A phenylalanine on one of the target's helices lies amid the site, between a lysine-rich helix and a loop bearing a leucine. The target is H/ACA ribonucleoprotein complex subunit 2 from Panarthropoda, and the binder is a helical minibinder of 88 residues.

Target: MVEEESKAEEMEVDGGGEGKVSYEDRLLYVTPIAKPMASKKLTKKIYKLIKKAKKQKGFLRAGLKDVSTRIRKGDRGIVILAGDAQPIDCMCHLPCVCEELNIPYCYTPSRQDLGFAMGTLRKVMMMQVLPNADYQDLYDKVAEEIAALPVPQ

Starting binder: HDDEEEEEEKAFKEIEDMFKEAKEKFIKEHPNPDDDDIFDVEFELRDKFYNLLEKADPKIAERLEDYFIDMADIFVDEAEEILEELNQ

Co-folded model of the target and the binder:
């Protein structure tokens, strides 16, 4: 009797739903170092937070140079990193900086989705969102959920 | 030459139809909509747009992208107006 030593028979990804790229499909392309990764629900909240912050001039920063500069100048807003960005040295040290300075940070799966949340089809590798009264409740909830994420080894 | 122009017009028309359908569906399926509903529809449209872009002539890709973003901004503005009216 030859039984399967593995029932890890992958669920065949159904390609019939064009225009539907699931959160789970996005996870196939993230790097192993993209931890902590936001859940599907937290990722959606983060994108909503980004859209609200975009409407407030000066409360959303994108890109390594701008985010790093704002942190150096004392800003401690939530940092979001894209998990499907190719790992380069600059991406590797930002989590360490955030941990040292107690800045809430996490990864979301997709550079394209992160960019789209801020209103562009360009890929965006990272962002920082500053708190603002117009979305303070959402900001606080996202920061709390980020703090509850498992700490990577 | 004339075939290329017709294919370009078809691609832009597809974007227009996509947003027309999305607006009608949004109104029909969300009698009490919120920001989450707008967000979900907007991201579904972006995913559908990438499928359209894969089939389109690369020569016009940038123009299609610009047009999609403009239409998405209009959709969000119109959807937010609907939310405001329902809160009155």
């Amino acid at each position: 009797m030859v039984e399967e030593e593995s029932k890890a028979e992958e669920m065949e990804v159904d390609g019939g739903g064009e225009g539907k790229v699931s959160y789970e499909d996005r996870l196939l392309y993230v790097t192993p170092i993209a931890k902590p990764m936001a859940s599907k629900k937290l990722t959606k909240k983060i994108y909503k937070l980004i859209k609200k912050a975009k409407k407030q001039k000066g409360f959303l920063r994108a890109g390594l140079k701008d985010v790093s500069t704002r942190i150096r100048k004392g800003d401690r807003g939530i940092v979001i990193l894209a998990g499907d960005a190719q790992p380069i040295d600059c991406m590797c040290h930002l989590p360490c900086v955030c941990e040292e300075l107690n800045i809430p940070y996490c990864y979301t799966p997709s550079r394209q989705d992160l960019g789209f949340a801020m209103g562009t089809l360009r890929k965006v590798m990272m962002m920082q969102v500053l708190p603002n009264a117009d979305y303070q409740d959402l900001y606080d909830k996202v920061a709390e959920e980020i703090a509850a994420l498992p700490v990577p080894q | 030459h004339d075939d290329e122009e017709e294919e370009e017009e078809k691609a832009f028309k597809e974007i227009e139809d996509m947003f027309k359908e999305a607006k009608e569906k949004f109104i029909k399926e969300h009698p009490n909509p919120d920001d989450d509903d707008i967000f979900d529809v907007e991201f579904e449209l972006r995913d559908k747009f990438y499928n359209l872009l894969e089939k389109a002539d690369p020569k016009i890709a940038e123009r299609l992208e610009d047009y999609f973003i403009d239409m998405a901004d209009i959709f969000v503005d119109e959807a937010e107006e609907i939310l405001e009216e329902l809160n009155q």

All structures and binding outcomes here are computed, with no measurement behind them. Each step swaps binder residues in the best design so far and is compared with that design.

Q: What does D36->K, in the binder's second helix, do?

A: It is predicted to weaken binding. D36 forms a salt bridge with target K48, whereas with lysine the model cannot place the binder reliably. Attraction has probably become repulsion, and D36 stays.

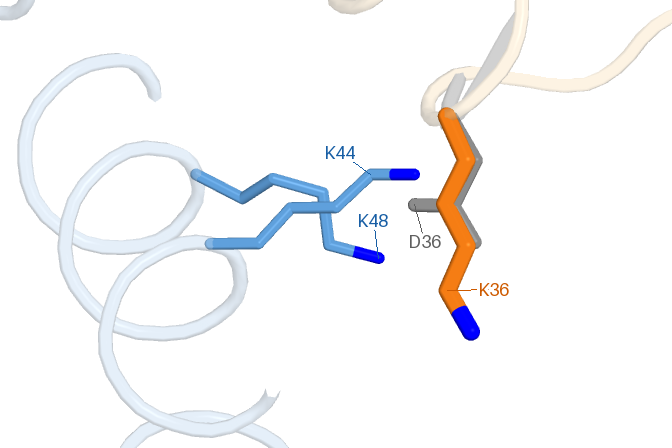
D36->K is overlaid on the earlier pose near target K44 and K48, with the old side chain gray, the new one orange and target residues blue. Here and below, any dashes link polar atoms that lie close in one sampled model; the text counts only contacts that most of the models share.

Q: How do D17->R and Y50->L fare together?

A: The modelled interface improves, and both swaps are kept. Position 17, in the first helix, has no lasting target contact either way. Y50 rests against target Q112, while leucine only grazes Q112 and L121. These contacts do not explain the gain.

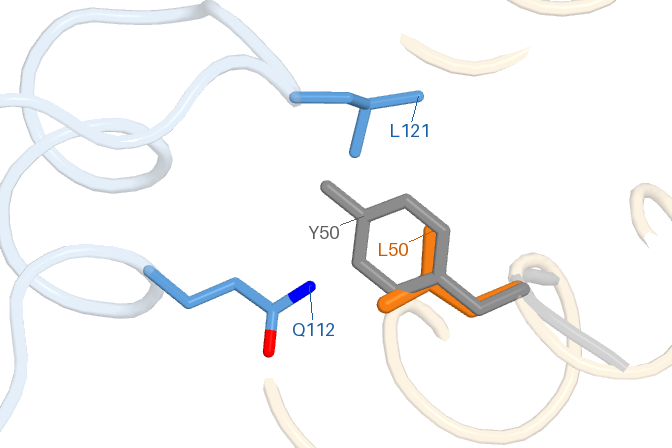
Y50->L is shown near target Q112 and L121, with the old binder overlaid on the new pose.

Q: What follows from D47->V with K48->W, both in the second helix?

A: A large predicted loss, so neither is kept. Binder D47 lies against target K20, and binder K48 makes no regular contact. The variant has no dependable pose. Removing an acid beside a lysine may contribute, but so may the bulky tryptophan.

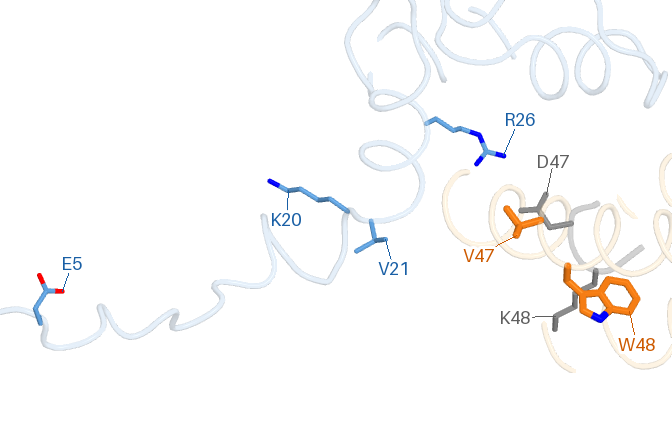
D47->V and K48->W are shown with target K20, V21 and R26.

Q: What about D36->W?

A: It is expected to hurt and is dropped. Tryptophan lies against target K40 and K44 but gives up the salt bridge to K48. The binder shifts, and its R46 loses a hydrogen bond to the backbone of target Q112. New salt bridges, from binder D35 to target K48 and binder D77 to target K55, apparently fail to compensate.

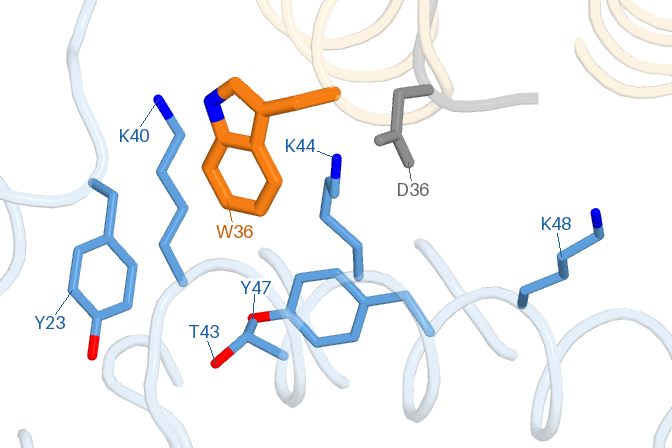
D36->W is shown with target K40, K44 and K48.

Q: And D36->W combined with R46->L?

A: The binder is far less likely to bind, by the model, and both are discarded. R46, in the second helix, pairs with target D113, hydrogen-bonds to the Q112 backbone and leans on F116 and L121. Leucine cannot make those polar links, and no reliable pose emerges. Since D36->W alone costs less, R46->L probably adds the damage.

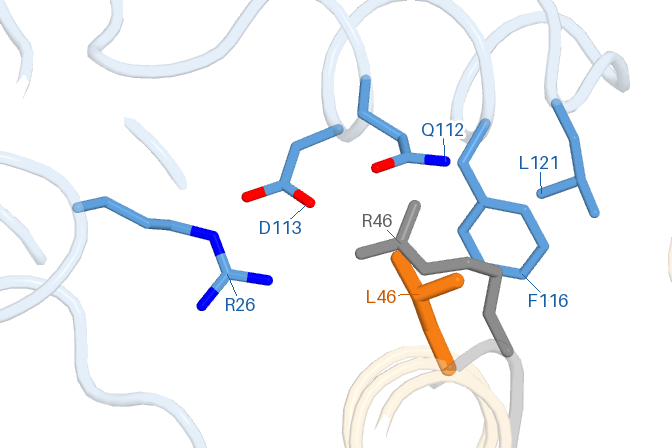
R46->L is shown with target Q112, D113, F116 and L121.

Q: What does I69->M do in the third helix?

A: It is predicted to strengthen binding and is carried forward. Isoleucine touches target F116 and L121, and methionine keeps both while also reaching G119. Its longer, flexible chain plausibly fits this nonpolar patch more closely.

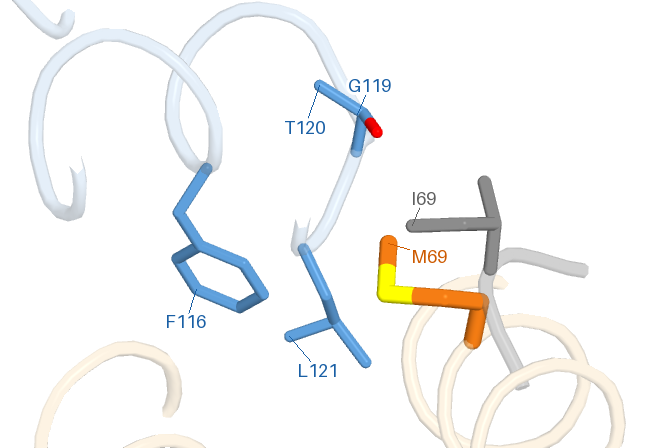
I69->M is shown with target F116, G119 and L121.

Q: How do E6->M and R46->I turn out?

A: The modelled interface deteriorates sharply, and neither survives. E6, in the first helix, has no stable target contact. Isoleucine cannot reproduce R46's bonds to target D113 and Q112, the likelier reason that the binder finds no convincing placement.

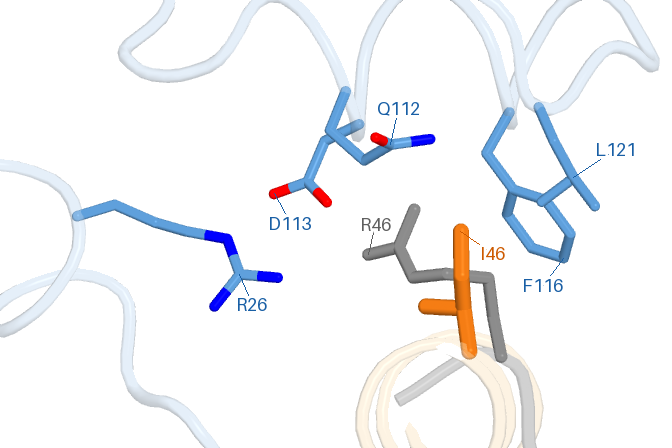
R46->I is shown with target Q112, D113 and F116.

Q: What comes of E42->Y, F43->L and E65->V?

A: They are predicted to weaken binding greatly and are set aside. In the second helix, E42 pairs with target K51 and touches F116, while F43 lies against Y47, D113 and F116. E65, in the third, meets target L121. The variant's pose is uncertain, and the cause cannot be narrowed to one swap.

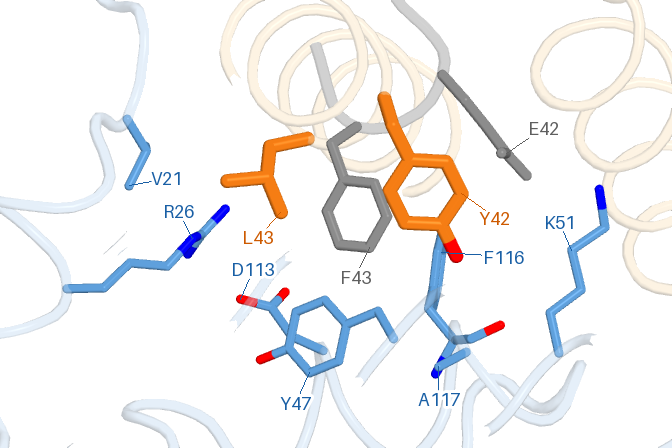
E42->Y and F43->L are shown with target Y47, K51 and F116.

Q: What happens with D35->Q, E65->Y and E80->Y?

A: Binding is expected to suffer badly, so all are dropped. D35 brushes target K48, E65 touches L121, and E80 forms a salt bridge with K55. No trustworthy pose remains. Removing three acids may reduce attraction to this lysine-rich site.

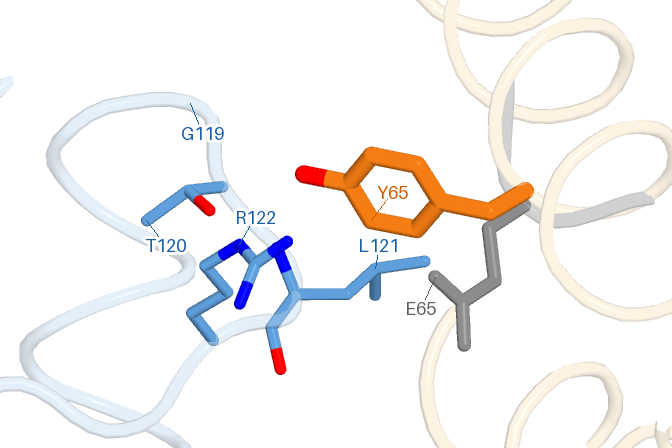
E65->Y is overlaid on the earlier pose near target L121 and R122.

Q: How does the design respond to E6->P, E42->D and R46->Y?

A: With a predicted loss, and none is kept. Position 6 still makes no lasting contact, and D42 preserves the contacts with target K51 and F116. Y46 hydrogen-bonds to target D113 but lacks the salt bridge and the Q112 bond. The pose moves, and binder F68 leaves target L121. Tyrosine's hydrogen bonding may be why this loss is milder than those involving leucine or isoleucine at 46.

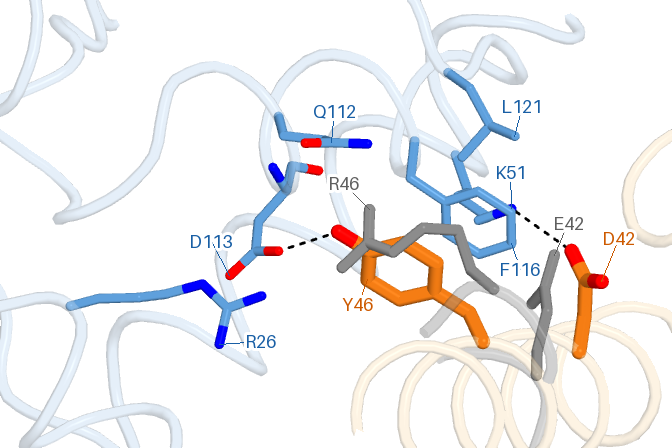
R46->Y and E42->D are shown with target K51, D113 and F116.

Q: What do D2->T, R17->Y and F49->W bring?

A: A steep predicted loss, and they are discarded. Binder D2 and R17 have no regular target contacts, while F49, in the second helix, rests on target L121. The model cannot settle on a pose. Tryptophan may be too bulky here, though it is not tested alone.

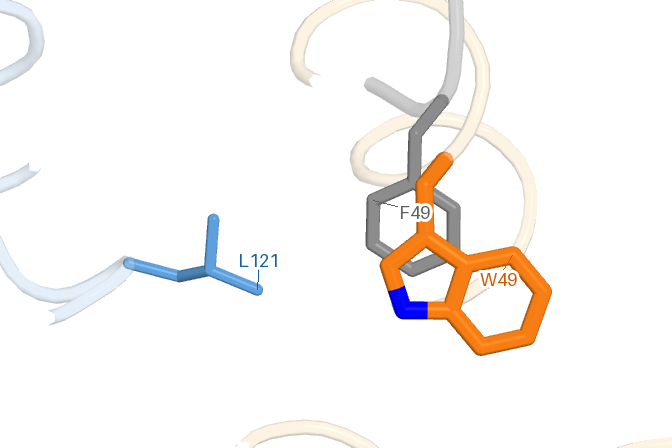
F49->W is shown beside target L121.

Q: What is the effect of F43->L with F49->I?

A: The pair is expected to hurt considerably and is not retained. L43 keeps target D113 and F116 but loses Y47, while I49 still touches L121. The binder shifts, so its D36 and F39 leave target K48 and its D35 takes over the salt bridge. The smaller side chains may not seat the helix as the rings do.

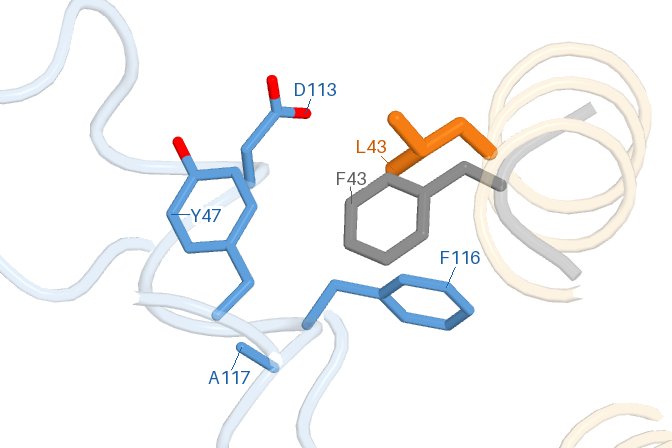
F43->L is shown with target Y47, D113 and F116.

Q: How do D34->S, F39->L and N51->V perform?

A: The binder becomes far more likely to bind, by the model, and all three are kept. In the second helix, L39 retains phenylalanine's contacts with target K44, Y47 and K51 but not K48, and binder F43 now reaches target A117. Loop position 34 has no lasting contact before or after, and V51 newly grazes target G19. A smaller residue at 39 may let the helix settle better, but no swap is isolated.

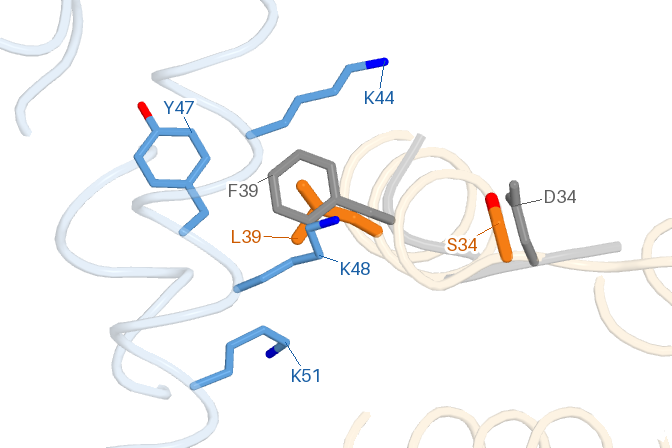
F39->L and D34->S are shown with target K44, Y47, K48 and K51.

Q: What results from E21->D, K25->M and L39->F?

A: The modelled interface deteriorates, so the best design so far stands. Positions 21 and 25, in the first helix, make no consistent target contact. Phenylalanine at 39 regains target K48 but loses K51. This fits a preference for leucine, although the accompanying swaps could contribute.

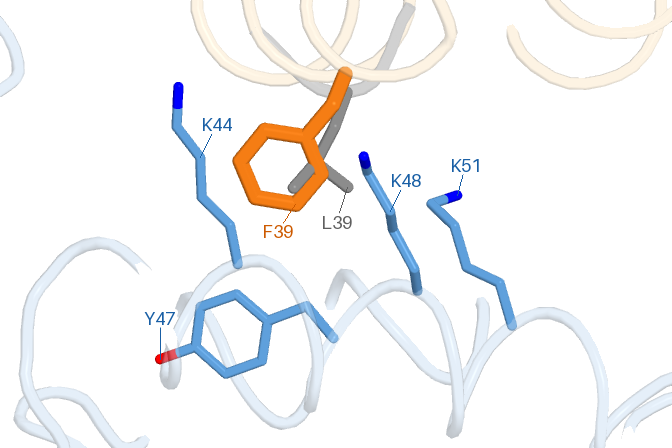
L39->F is shown with target K44, Y47, K48 and K51.

Q: What about L39->N with E65->L?

A: They bring a large predicted loss and are left behind. L39 lies against target Y47 and the stems of K44 and K51, a surface that short, polar asparagine probably suits poorly. E65 touches target L121, and its replacement may also matter. The variant cannot be placed with confidence.

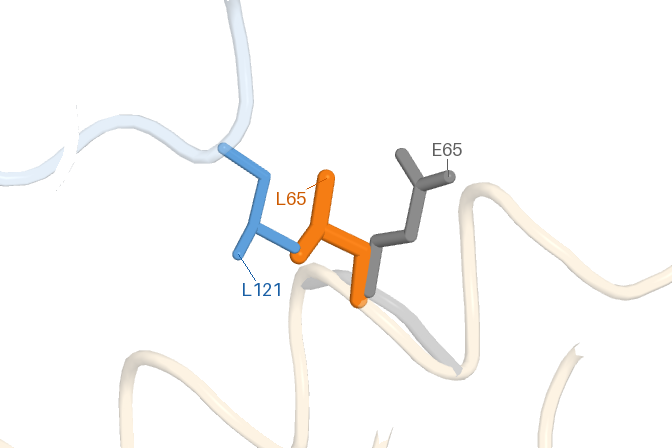
E65->L is overlaid on the earlier pose beside target L121.

Q: Where do D35->E, E42->M and D77->H lead?

A: Predicted binding is about unchanged, and they are not adopted. E35 trades contact with target K48 for a salt bridge to K52, while M42 keeps F116 but loses the bridge to K51. Position 77 has no lasting contact. Binder D36 gains target K44 and binder F43 loses target A117, so gains and losses may cancel.

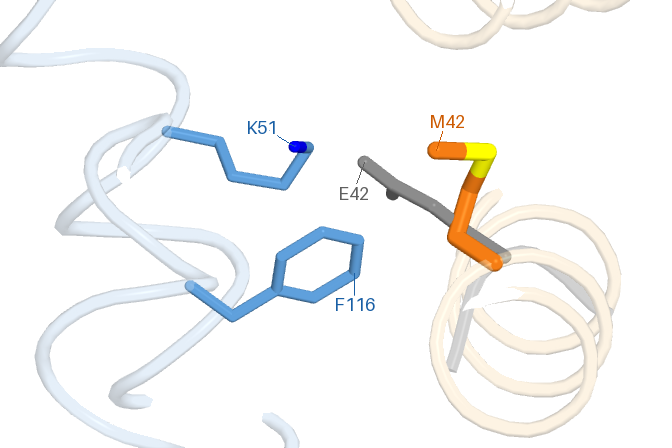
E42->M is shown with target K51 and F116.

Q: What does F49->Q do?

A: It is predicted to weaken binding severely, and F49 stays. The ring covers target L121, whereas glutamine leaves the pose unresolved. A polar amide is probably a poor partner for that leucine, and the ring may also support the binder's own fold.

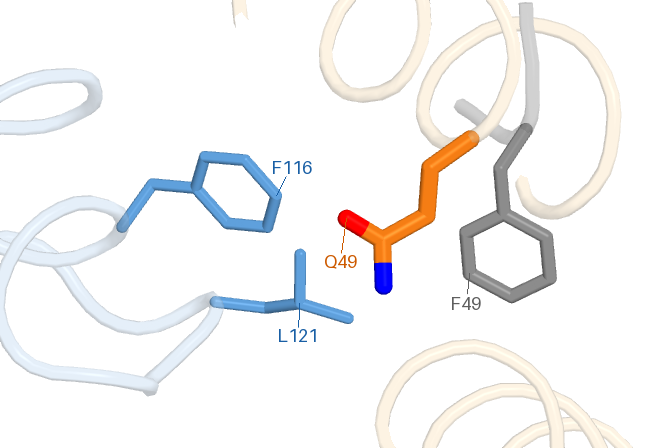
F49->Q is overlaid on the earlier pose near target F116 and L121.

The best design overall carries D17->R, D34->S, F39->L, Y50->L, N51->V and I69->M. It is predicted to bind far better than the start, with a confidently modelled interface.

Final binder: HDDEEEEEEKAFKEIERMFKEAKEKFIKEHPNPSDDDILDVEFELRDKFLVLLEKADPKIAERLEDYFMDMADIFVDEAEEILEELNQ

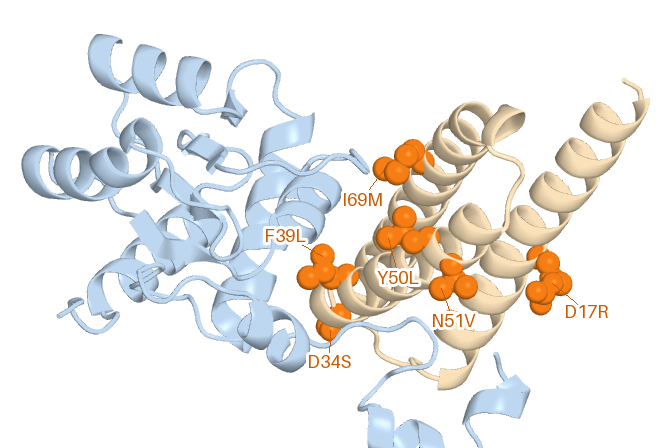
The final complex shows the target in pale blue, the binder in pale orange and the changed side chains as orange spheres.

The predictions favor nonpolar cover for target F116 and L121, supplied by binder F43, F49, F68 and M69. Methionine at 69 and phenylalanine at 49 have support from single swaps, while phenylalanine at 43 and leucine at 39, both beside target Y47, are supported only by combinations. Arginine is preferred at binder position 46, where it links target D113 and the Q112 backbone despite the nearby positive charge of target R26.

Around this center, the model favors acids facing lysines, most clearly binder D36 opposite target K48. Binder D40, E42 and E80 pair with target K44, K51 and K55, though the E42 bridge appears replaceable. The predictions argue against lysine or tryptophan at 36, aliphatic residues at 46 and glutamine at 49. More tentatively, they discourage asparagine at 39 and replacing D47 or E65, each tried only alongside other swaps.